Tuning a nanobody against a 2'-5' RNA ligase family protein

The starting design is a 121-residue nanobody that sits with all three CDR loops against a largely helical surface of a 2'-5' RNA ligase family protein from Bacteroidota. Every structure and binding outcome here is computed from models, and none is measured.

Target sequence: MARKRYYIACIPKEPLYNQIFEEQRYLQTAYGLKAMFNSPPHITLHRPFEWEEHKEDVLMQMLGSFKLNAPIDLKLNGYDGFPKRVFYIRVAPCDILNETYFMLRSHVRINLGLTNEFSNAYGFKPHITLAFRDLKPRQYDAIITEFANKVFAATFHVNELSLLKHHTVWTSIYTFGNPNTHSL

Starting nanobody: QVQLQESGGGLVQAGGSLRLSCAASGRTSGLVVMGWFRQAPGKEREFVAAINLIVDFPNYADSVKGRFTISRDNAKNTVYLQMNSLKPEDTAVYYCAAVLRNNSPSTEDYWGQGTQVTVSS

Predicted structure:
Amino acid sequence: MARKRYYIACIPKEPLYNQIFEEQRYLQTAYGLKAMFNSPPHITLHRPFEWEEHKEDVLMQMLGSFKLNAPIDLKLNGYDGFPKRVFYIRVAPCDILNETYFMLRSHVRINLGLTNEFSNAYGFKPHITLAFRDLKPRQYDAIITEFANKVFAATFHVNELSLLKHHTVWTSIYTFGNPNTHSL
Amino acid sequence: QVQLQESGGGLVQAGGSLRLSCAASGRTSGLVVMGWFRQAPGKEREFVAAINLIVDFPNYADSVKGRFTISRDNAKNTVYLQMNSLKPEDTAVYYCAAVLRNNSPSTEDYWGQGTQVTVSS
């Protein structure tokens, strides 16, 4: 049966969603970058994985049993990069988000047989990607220079997680984890 | 707040050249990008070229790469679009655009009135 690709993320609500999207549109105009538009603005909690599409209801049901302990308020603070490869909005350290990542990692391993380990040198490092796959070193250097003294400050309120599915682009197909809901 | 004054449009034979100019004036604090968009009849406005004024970094649509060159006069908040090897499909109204970025996540876009470029076969 067909296997499709999915990932799990926090997606910001308005007005933050549009504020981040406008940053991405600026980078498109100024630098010709567009790969970030394959997803909505997001913080990744579970890296992309494959699942059998005809069992998508099982995937949603098992994710739906996961709950956040409480809503999370994340502080967004400025810009940074993984050198020459990714430009992003920084997420200030948050123990509750780290705990949520580990809880979700255990939940998906136990209930779905999925492995969510970040194998890069950075481990789990929450961030909001503004540019990545089509970002060339010359563009990265120019962006870092332009943004050296720029600020971005906002609160990212998280009360649910999103399951995204890849067709042509990534779209949210299911939200879950809201500590105040009991139904699917 | 920001005024954009365009010049240089006109009628030209295919294979010819034109040079567009755009000068920005008024309250230009926070000006980071100037560039060009175009709109053909019945079509959406599309990106052509832009230059980042902070880092002097040009960016081009794929359809004009190698034919069009954007440049700037650092002293005057003026940009130029040199359009070579023009094709009938380049026929459009060309709009100068300016992007201002203040502190915080907001941008302001300003547009010129447009200048007609017509490329005949």
């Amino acid at each position: 049966m067909a296997r499709k690709r999915y990932y799990i993320a926090c997606i910001p609500k308005e007005p933050l969603y549009n504020q981040i999207f406008e940053e991405q549109r600026y980078l498109q105009t100024a630098y010709g970058l567009k790969a970030m538009f394959n997803s909505p603005p997001h913080i990744t909690l579970h890296r992309p994985f494959e699942w059998e599409e005809h069992k998508e209801d099982v995937l949603m049901q098992m994710l739906g049993s996961f709950k956040l302990n409480a809503p999370i308020d994340l502080k967004l603070n400025g810009y940074d990069g993984f050198p020459k490869r990714v430009f992003y909005i920084r997420v200030a350290p948050c123990d509750i988000l780290n705990e949520t990542y580990f809880m979700l990692r255990s939940h998906v391993r136990i209930n779905l047989g999925l492995t969510n380990e970040f194998s890069n040198a950075y481990g789990f490092k929450p961030h909001i990607t503004l540019a990545f796959r089509d970002l060339k070193p010359r563009q990265y250097d120019a962006i870092i220079t332009e943004f050296a003294n720029k600020v971005f400050a906002a609160t990212f309120h998280v009360n649910e997680l999103s399951l995204l599915k890849h067709h042509t682009v990534w779209t949210s197909i299911y939200t879950f984890g809201n500590p105040n809901t009991h139904s699917l | 707040q920001v005024q954009l004054q365009e010049s240089g449009g006109g009628l030209v034979q295919a294979g010819g050249s034109l040079r567009l100019s755009c000068a920005a004036s008024g309250r230009t604090s926070g000006l980071v990008v100037m560039g060009w968009f175009r709109q053909a009849p019945g079509k959406e406005r599309e990106f052509v070229a832009a230059i980042n004024l902070i880092v002097d970094f040009p960016n081009y649509a794929d359809s004009v790469k190698g034919r069009f060159t954007i440049s700037r006069d650092n002293a005057k908040n003026t940009v130029y679009l040199q359009m070579n090897s023009l094709k009938p499909e380049d026929t459009a109204v060309y709009y100068c655009a300016a992007v201002l970025r203040n502190n915080s996540p907001s941008t302001e876009d300003y547009w010129g009135q447009g200048t007609q470029v017509t490329v005949s076969s």

Numbering is sequential along each chain, with no antibody scheme. In CDR2, Asn52 hydrogen-bonds to target Tyr26, Tyr31 and Glu146, while Ile54, Val55 and Phe57 lie along the target's Arg138 to Glu146 stretch. Val32 and Val33 of CDR1 and Val99 and Arg101 of CDR3 gather around target Tyr26. Mutations are always in the nanobody, and each variant is compared with the template, meaning the best design so far.

The first variant is Val55→Gly + Asn59→Ile. Val55 rests against target Ala142, Thr145 and Glu146, and Asn59 hydrogen-bonds to the target backbone at Gln28, Thr29 and Gly32. The pair hurts predicted binding badly, and no reliable pose emerges. Glycine gives up packing and isoleucine gives up side-chain hydrogen bonds, so either could be responsible.

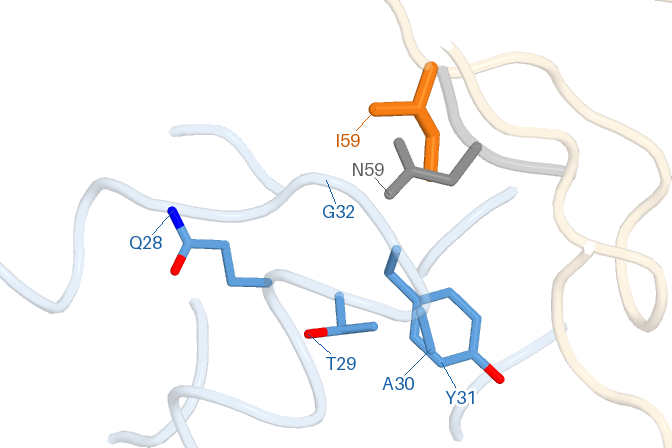
Asn59→Ile is shown beside target Gln28 to Gly32, with the old side chain gray, the new one orange and target residues blue. Dashes in these pictures mark polar contacts in a single prediction; the text follows the consensus of the predictions, so the two can differ.

Val55→Pro changes only the valine lying against target Ala142, Thr145 and Glu146. Predicted binding is far lower, with no dependable placement. Proline restricts the backbone and removes its amide hydrogen, which may distort this part of CDR2.

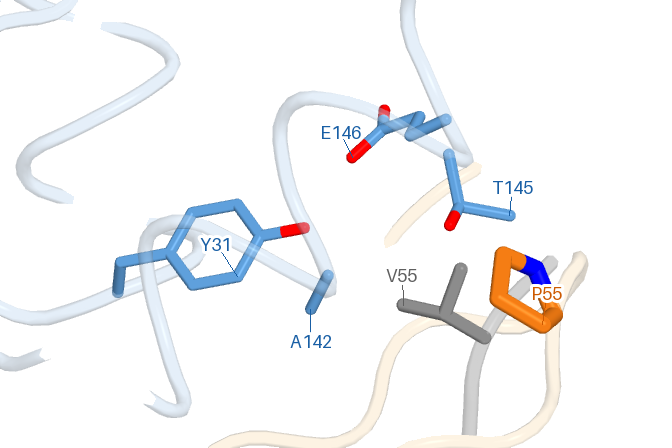
Val55→Pro is shown with target Tyr31, Ala142, Thr145 and Glu146.

Ile54→Val + Val55→Ile swaps two neighbours that both touch target Glu146. Introducing them sharply lowers predicted affinity. The binding geometry becomes uncertain, so contacts cannot explain why such a conservative swap costs so much.

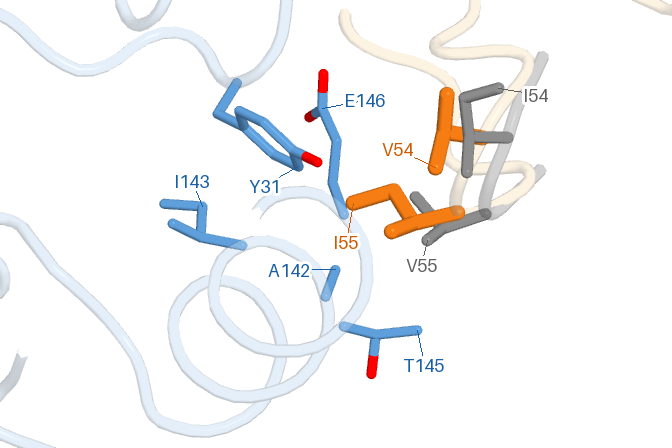
Ile54→Val + Val55→Ile is laid onto the template's pose near target Ala142, Thr145 and Glu146.

Next is Ser104→Ile, at a CDR3 serine that only grazes target Val151. Its modelled binding is much weaker than the template's. No clear pose forms, and that marginal contact offers little explanation.

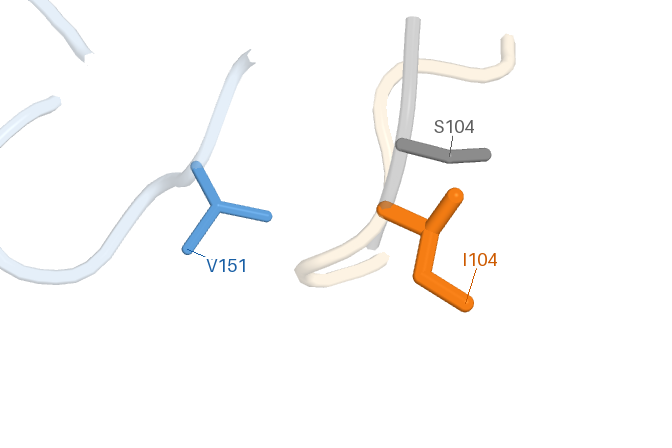
Ser104→Ile is shown with target Val151.

Phe57→Arg replaces a ring nestled among target Tyr31, Arg138, Gln139 and Ala142. The prediction is that it greatly weakens binding, leaving no trustworthy pose. Arginine probably loses the ring's packing while bringing positive charge close to target Arg138.

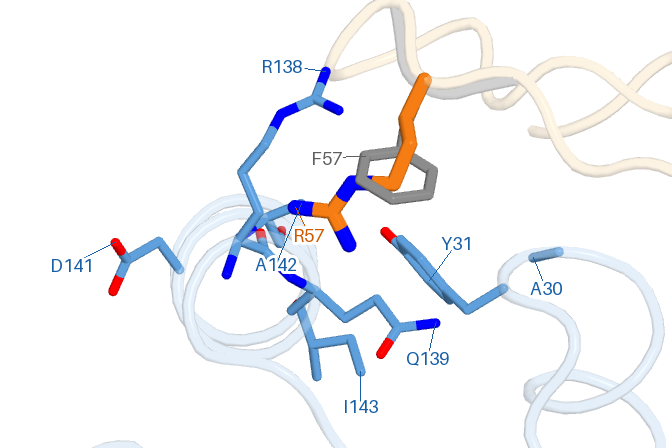
Phe57→Arg is laid onto the template's pose among target Tyr31, Arg138, Gln139 and Ala142.

Asn52→Val + Pro105→Gly replaces the asparagine bonded to target Tyr26, Tyr31 and Glu146, and a CDR3 proline resting on target Gln19 and Phe152. This helps predicted binding, and the variant becomes the template. Val52 now packs against target Ala30 and Tyr31, while Gly105 just brushes target Glu23. The nanobody's Asn59 loses its backbone bonds to target Gln28 and Thr29 and its packing on Ala30. A nonpolar side chain may suit that alanine and tyrosine ring, and glycine may let CDR3 resettle, but their contributions cannot be separated.

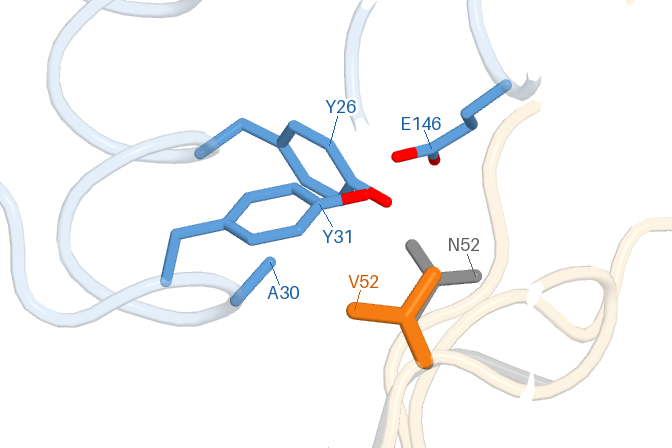
Asn52→Val is shown with target Tyr26, Ala30, Tyr31 and Glu146.

Val52→Ile + Phe57→Met alters two residues that both contact target Tyr31. Computed binding is far lower, and the nanobody finds no convincing position. Extra bulk at 52 or loss of the flat ring at 57 could spoil the fit.

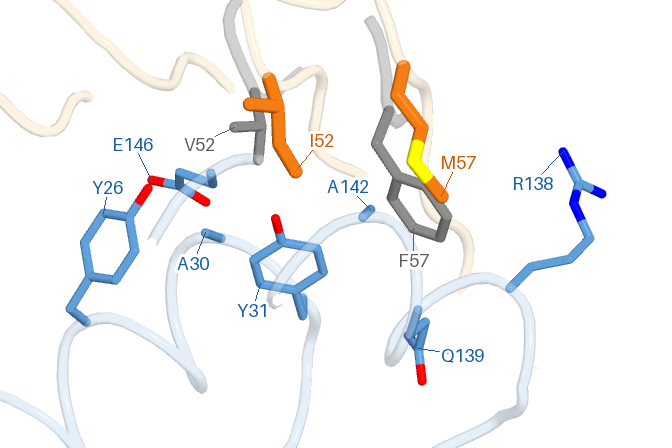
Val52→Ile + Phe57→Met is shown with target Ala30, Tyr31, Arg138, Gln139 and Ala142.

Arg101→Leu removes an arginine that, in this template, forms a salt bridge with target Glu23, hydrogen-bonds to target Tyr79 and lies against target Lys150. Introducing it raises predicted affinity, and it is carried forward. Leu101 makes no consistent target contact. Relief of repulsion from Lys150 may outweigh the lost polar interactions, so a salt bridge is worth judging together with its neighbours.

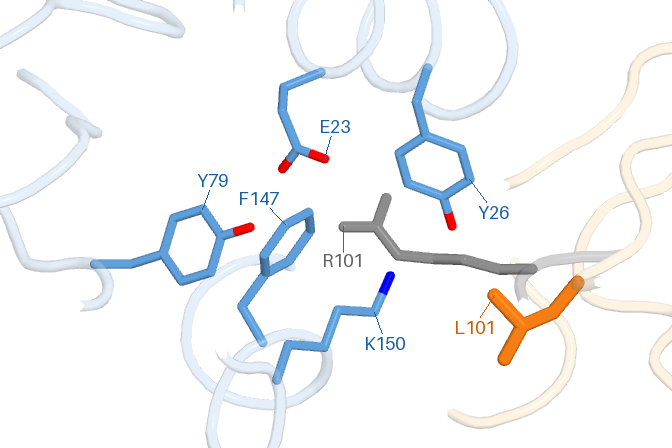
Arg101→Leu is shown with target Glu23, Tyr79 and Lys150.

In Val55→Pro + Asp109→Thr, the valine starts against target Thr145 and Glu146, and the CDR3 aspartate skims target Thr29. This variant's predicted binding is much weaker than the template's. Pro55 keeps only the Thr145 contact, and Thr109 still skims Thr29. Proline is the likelier cause, given its earlier effect alone.

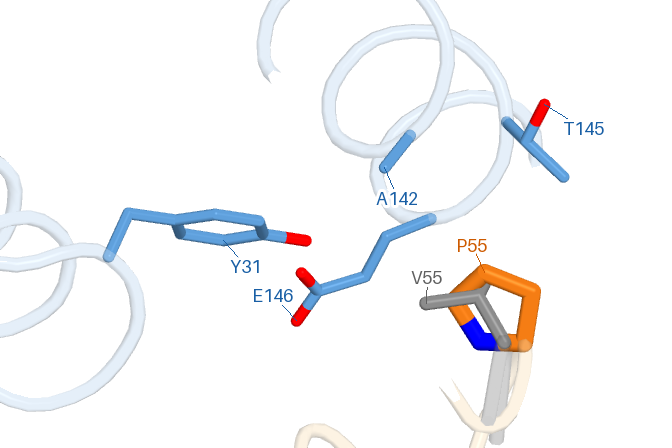
Val55→Pro is shown against target Tyr31, Ala142, Thr145 and Glu146.

Val99→His + Asp109→Tyr changes a valine packed against target Tyr26 and Thr29, along with that same aspartate. The expectation is that this weakens binding greatly. His99 hydrogen-bonds to target Thr29 and reaches Ala30 but leaves Tyr26. Tyr109 only brushes target Glu22, Arg25, Tyr26 and Thr29, and framework Phe47 gains contact with that threonine. These additions may be poor compensation for valine's nonpolar packing on the tyrosine.

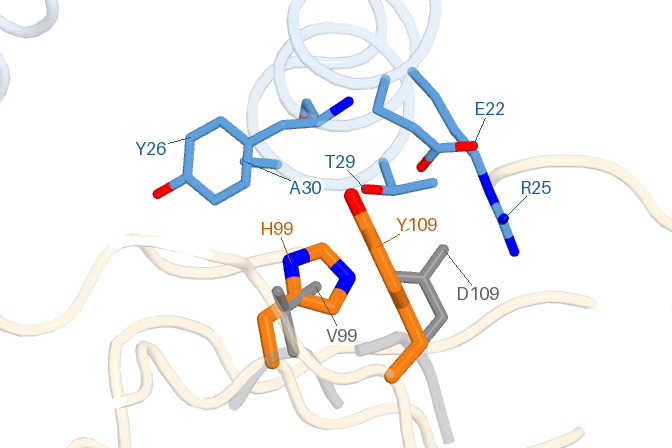
Val99→His + Asp109→Tyr is shown with target Glu22, Arg25, Tyr26, Thr29 and Ala30.

Gly30→Ser + Val33→Ala lies in CDR1, where the glycine has no lasting target contact and the valine touches target Tyr26 and Ala30. The pair helps modelled binding and joins the template. Ser30 stays off the target, and Ala33 keeps only the Ala30 contact. Elsewhere, nanobody Val32 gains packing on target Tyr26, nanobody Ala50 meets target Ala30, and Asp109 hydrogen-bonds to target Thr29. A smaller residue at 33 may let its neighbours approach, though serine could also influence the loop.

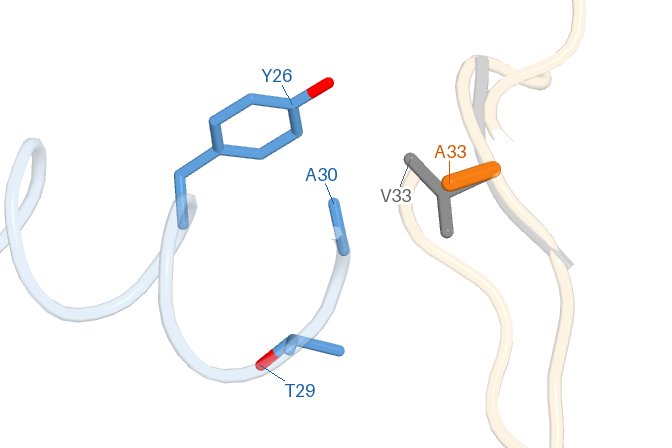
Val33→Ala is shown with target Tyr26, Thr29 and Ala30.

Asn59→Val + Asp109→Gly changes two polar residues. Asn59 now bonds to target Gln139 and the backbone of target Ala30, and Asp109 bonds to target Thr29. Predicted binding is far lower, without a settled pose. Neither replacement can make side-chain hydrogen bonds, which is a plausible cause.

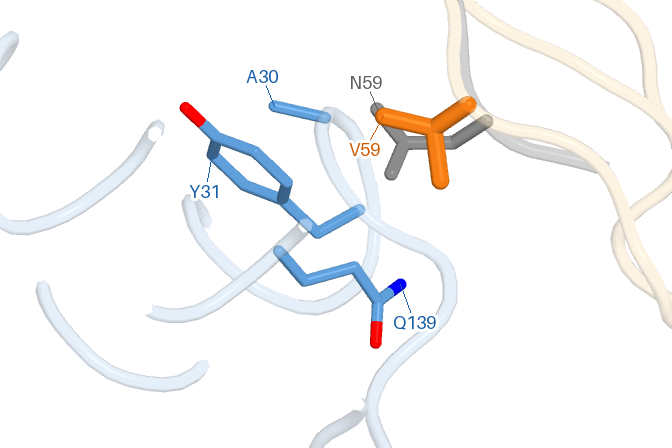
Asn59→Val is shown with target Ala30, Tyr31 and Gln139.

Ala33→Ile enlarges the side chain facing target Ala30. Introducing it lowers computed affinity steeply, and no reliable complex forms. Crowding is the likely reason, consistent with the earlier gain when this position shrank.

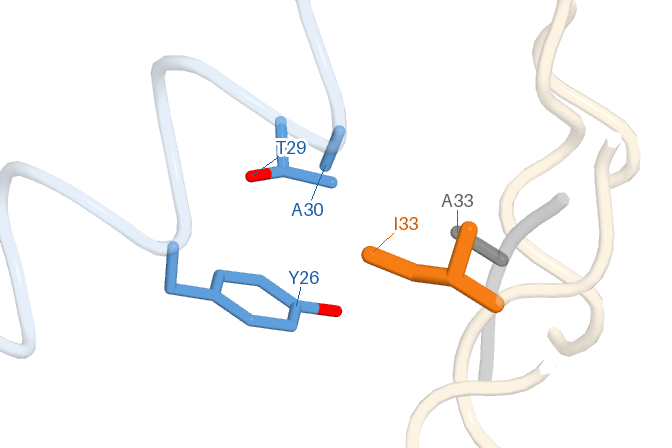
Ala33→Ile is shown with target Tyr26, Thr29 and Ala30.

Phe57→Trp + Asp109→Tyr changes the ring set among target Tyr31, Arg138, Gln139 and Ala142, and the aspartate bonded to target Thr29. Here modelled binding is much weaker than the template's, and the pose is uncertain. Tryptophan may be too large, or tyrosine may disrupt the threonine contact.

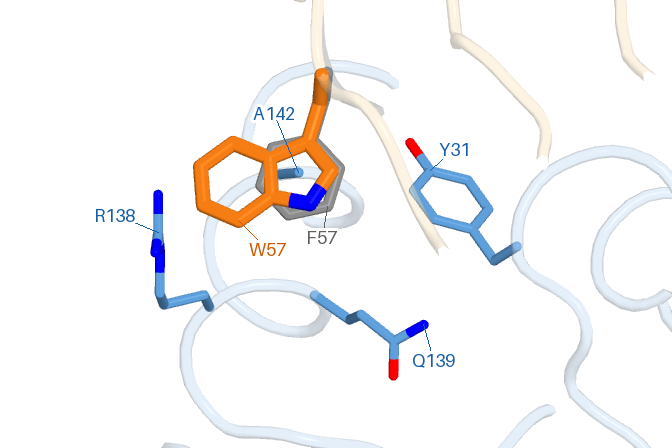
Phe57→Trp is shown with target Tyr31, Arg138, Gln139 and Ala142.

Leu53→Phe + Ser106→Arg changes a CDR2 and a CDR3 residue, neither in regular contact with the target. The prediction is that binding stays about the same, so the template is kept. Phe53 remains off the target, while Arg106 forms a salt bridge with target Glu22. Nanobody Ile54 gains contact with target Glu146, and Ala33 loses target Ala30. These changes may cancel, or the salt bridge may simply add little.

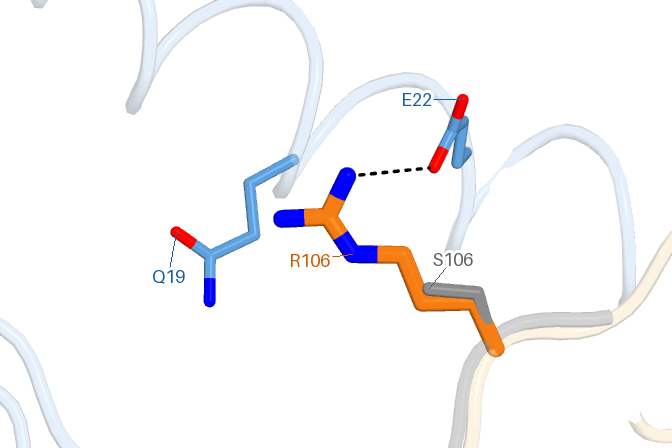
Ser106→Arg is shown with target Gln19 and Glu22.

The best design overall carries Gly30→Ser + Val33→Ala + Asn52→Val + Arg101→Leu + Pro105→Gly. It is predicted to bind far better than the start, with a confidently modelled interface.

Final nanobody: QVQLQESGGGLVQAGGSLRLSCAASGRTSSLVAMGWFRQAPGKEREFVAAIVLIVDFPNYADSVKGRFTISRDNAKNTVYLQMNSLKPEDTAVYYCAAVLLNNSGSTEDYWGQGTQVTVSS

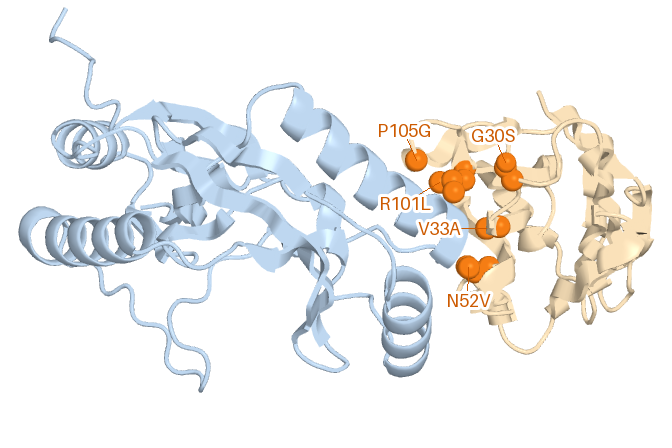
The whole final complex is shown with the target pale blue, the nanobody pale orange and side chains that differ from the start as orange spheres.

The predictions favor compact nonpolar side chains against the target's helical Tyr26, Thr29, Ala30 and Tyr31, supplied by nanobody Val32, Ala33, Ala50, Val52 and Val99, with framework Phe37 and Phe47 alongside. Against the target's Arg138 to Glu146 stretch, they favor keeping valine at 55 and phenylalanine at 57. Hydrogen-bonding Asn59 and Asp109 also look worth keeping, although neither is ever changed alone.

They disfavor proline at 55, arginine at 57, isoleucine at 33 or 104, and arginine at 101 beside target Lys150. Overall, the modelled surface seems to reward a close, uncrowded fit more than added bulk or extra salt bridges.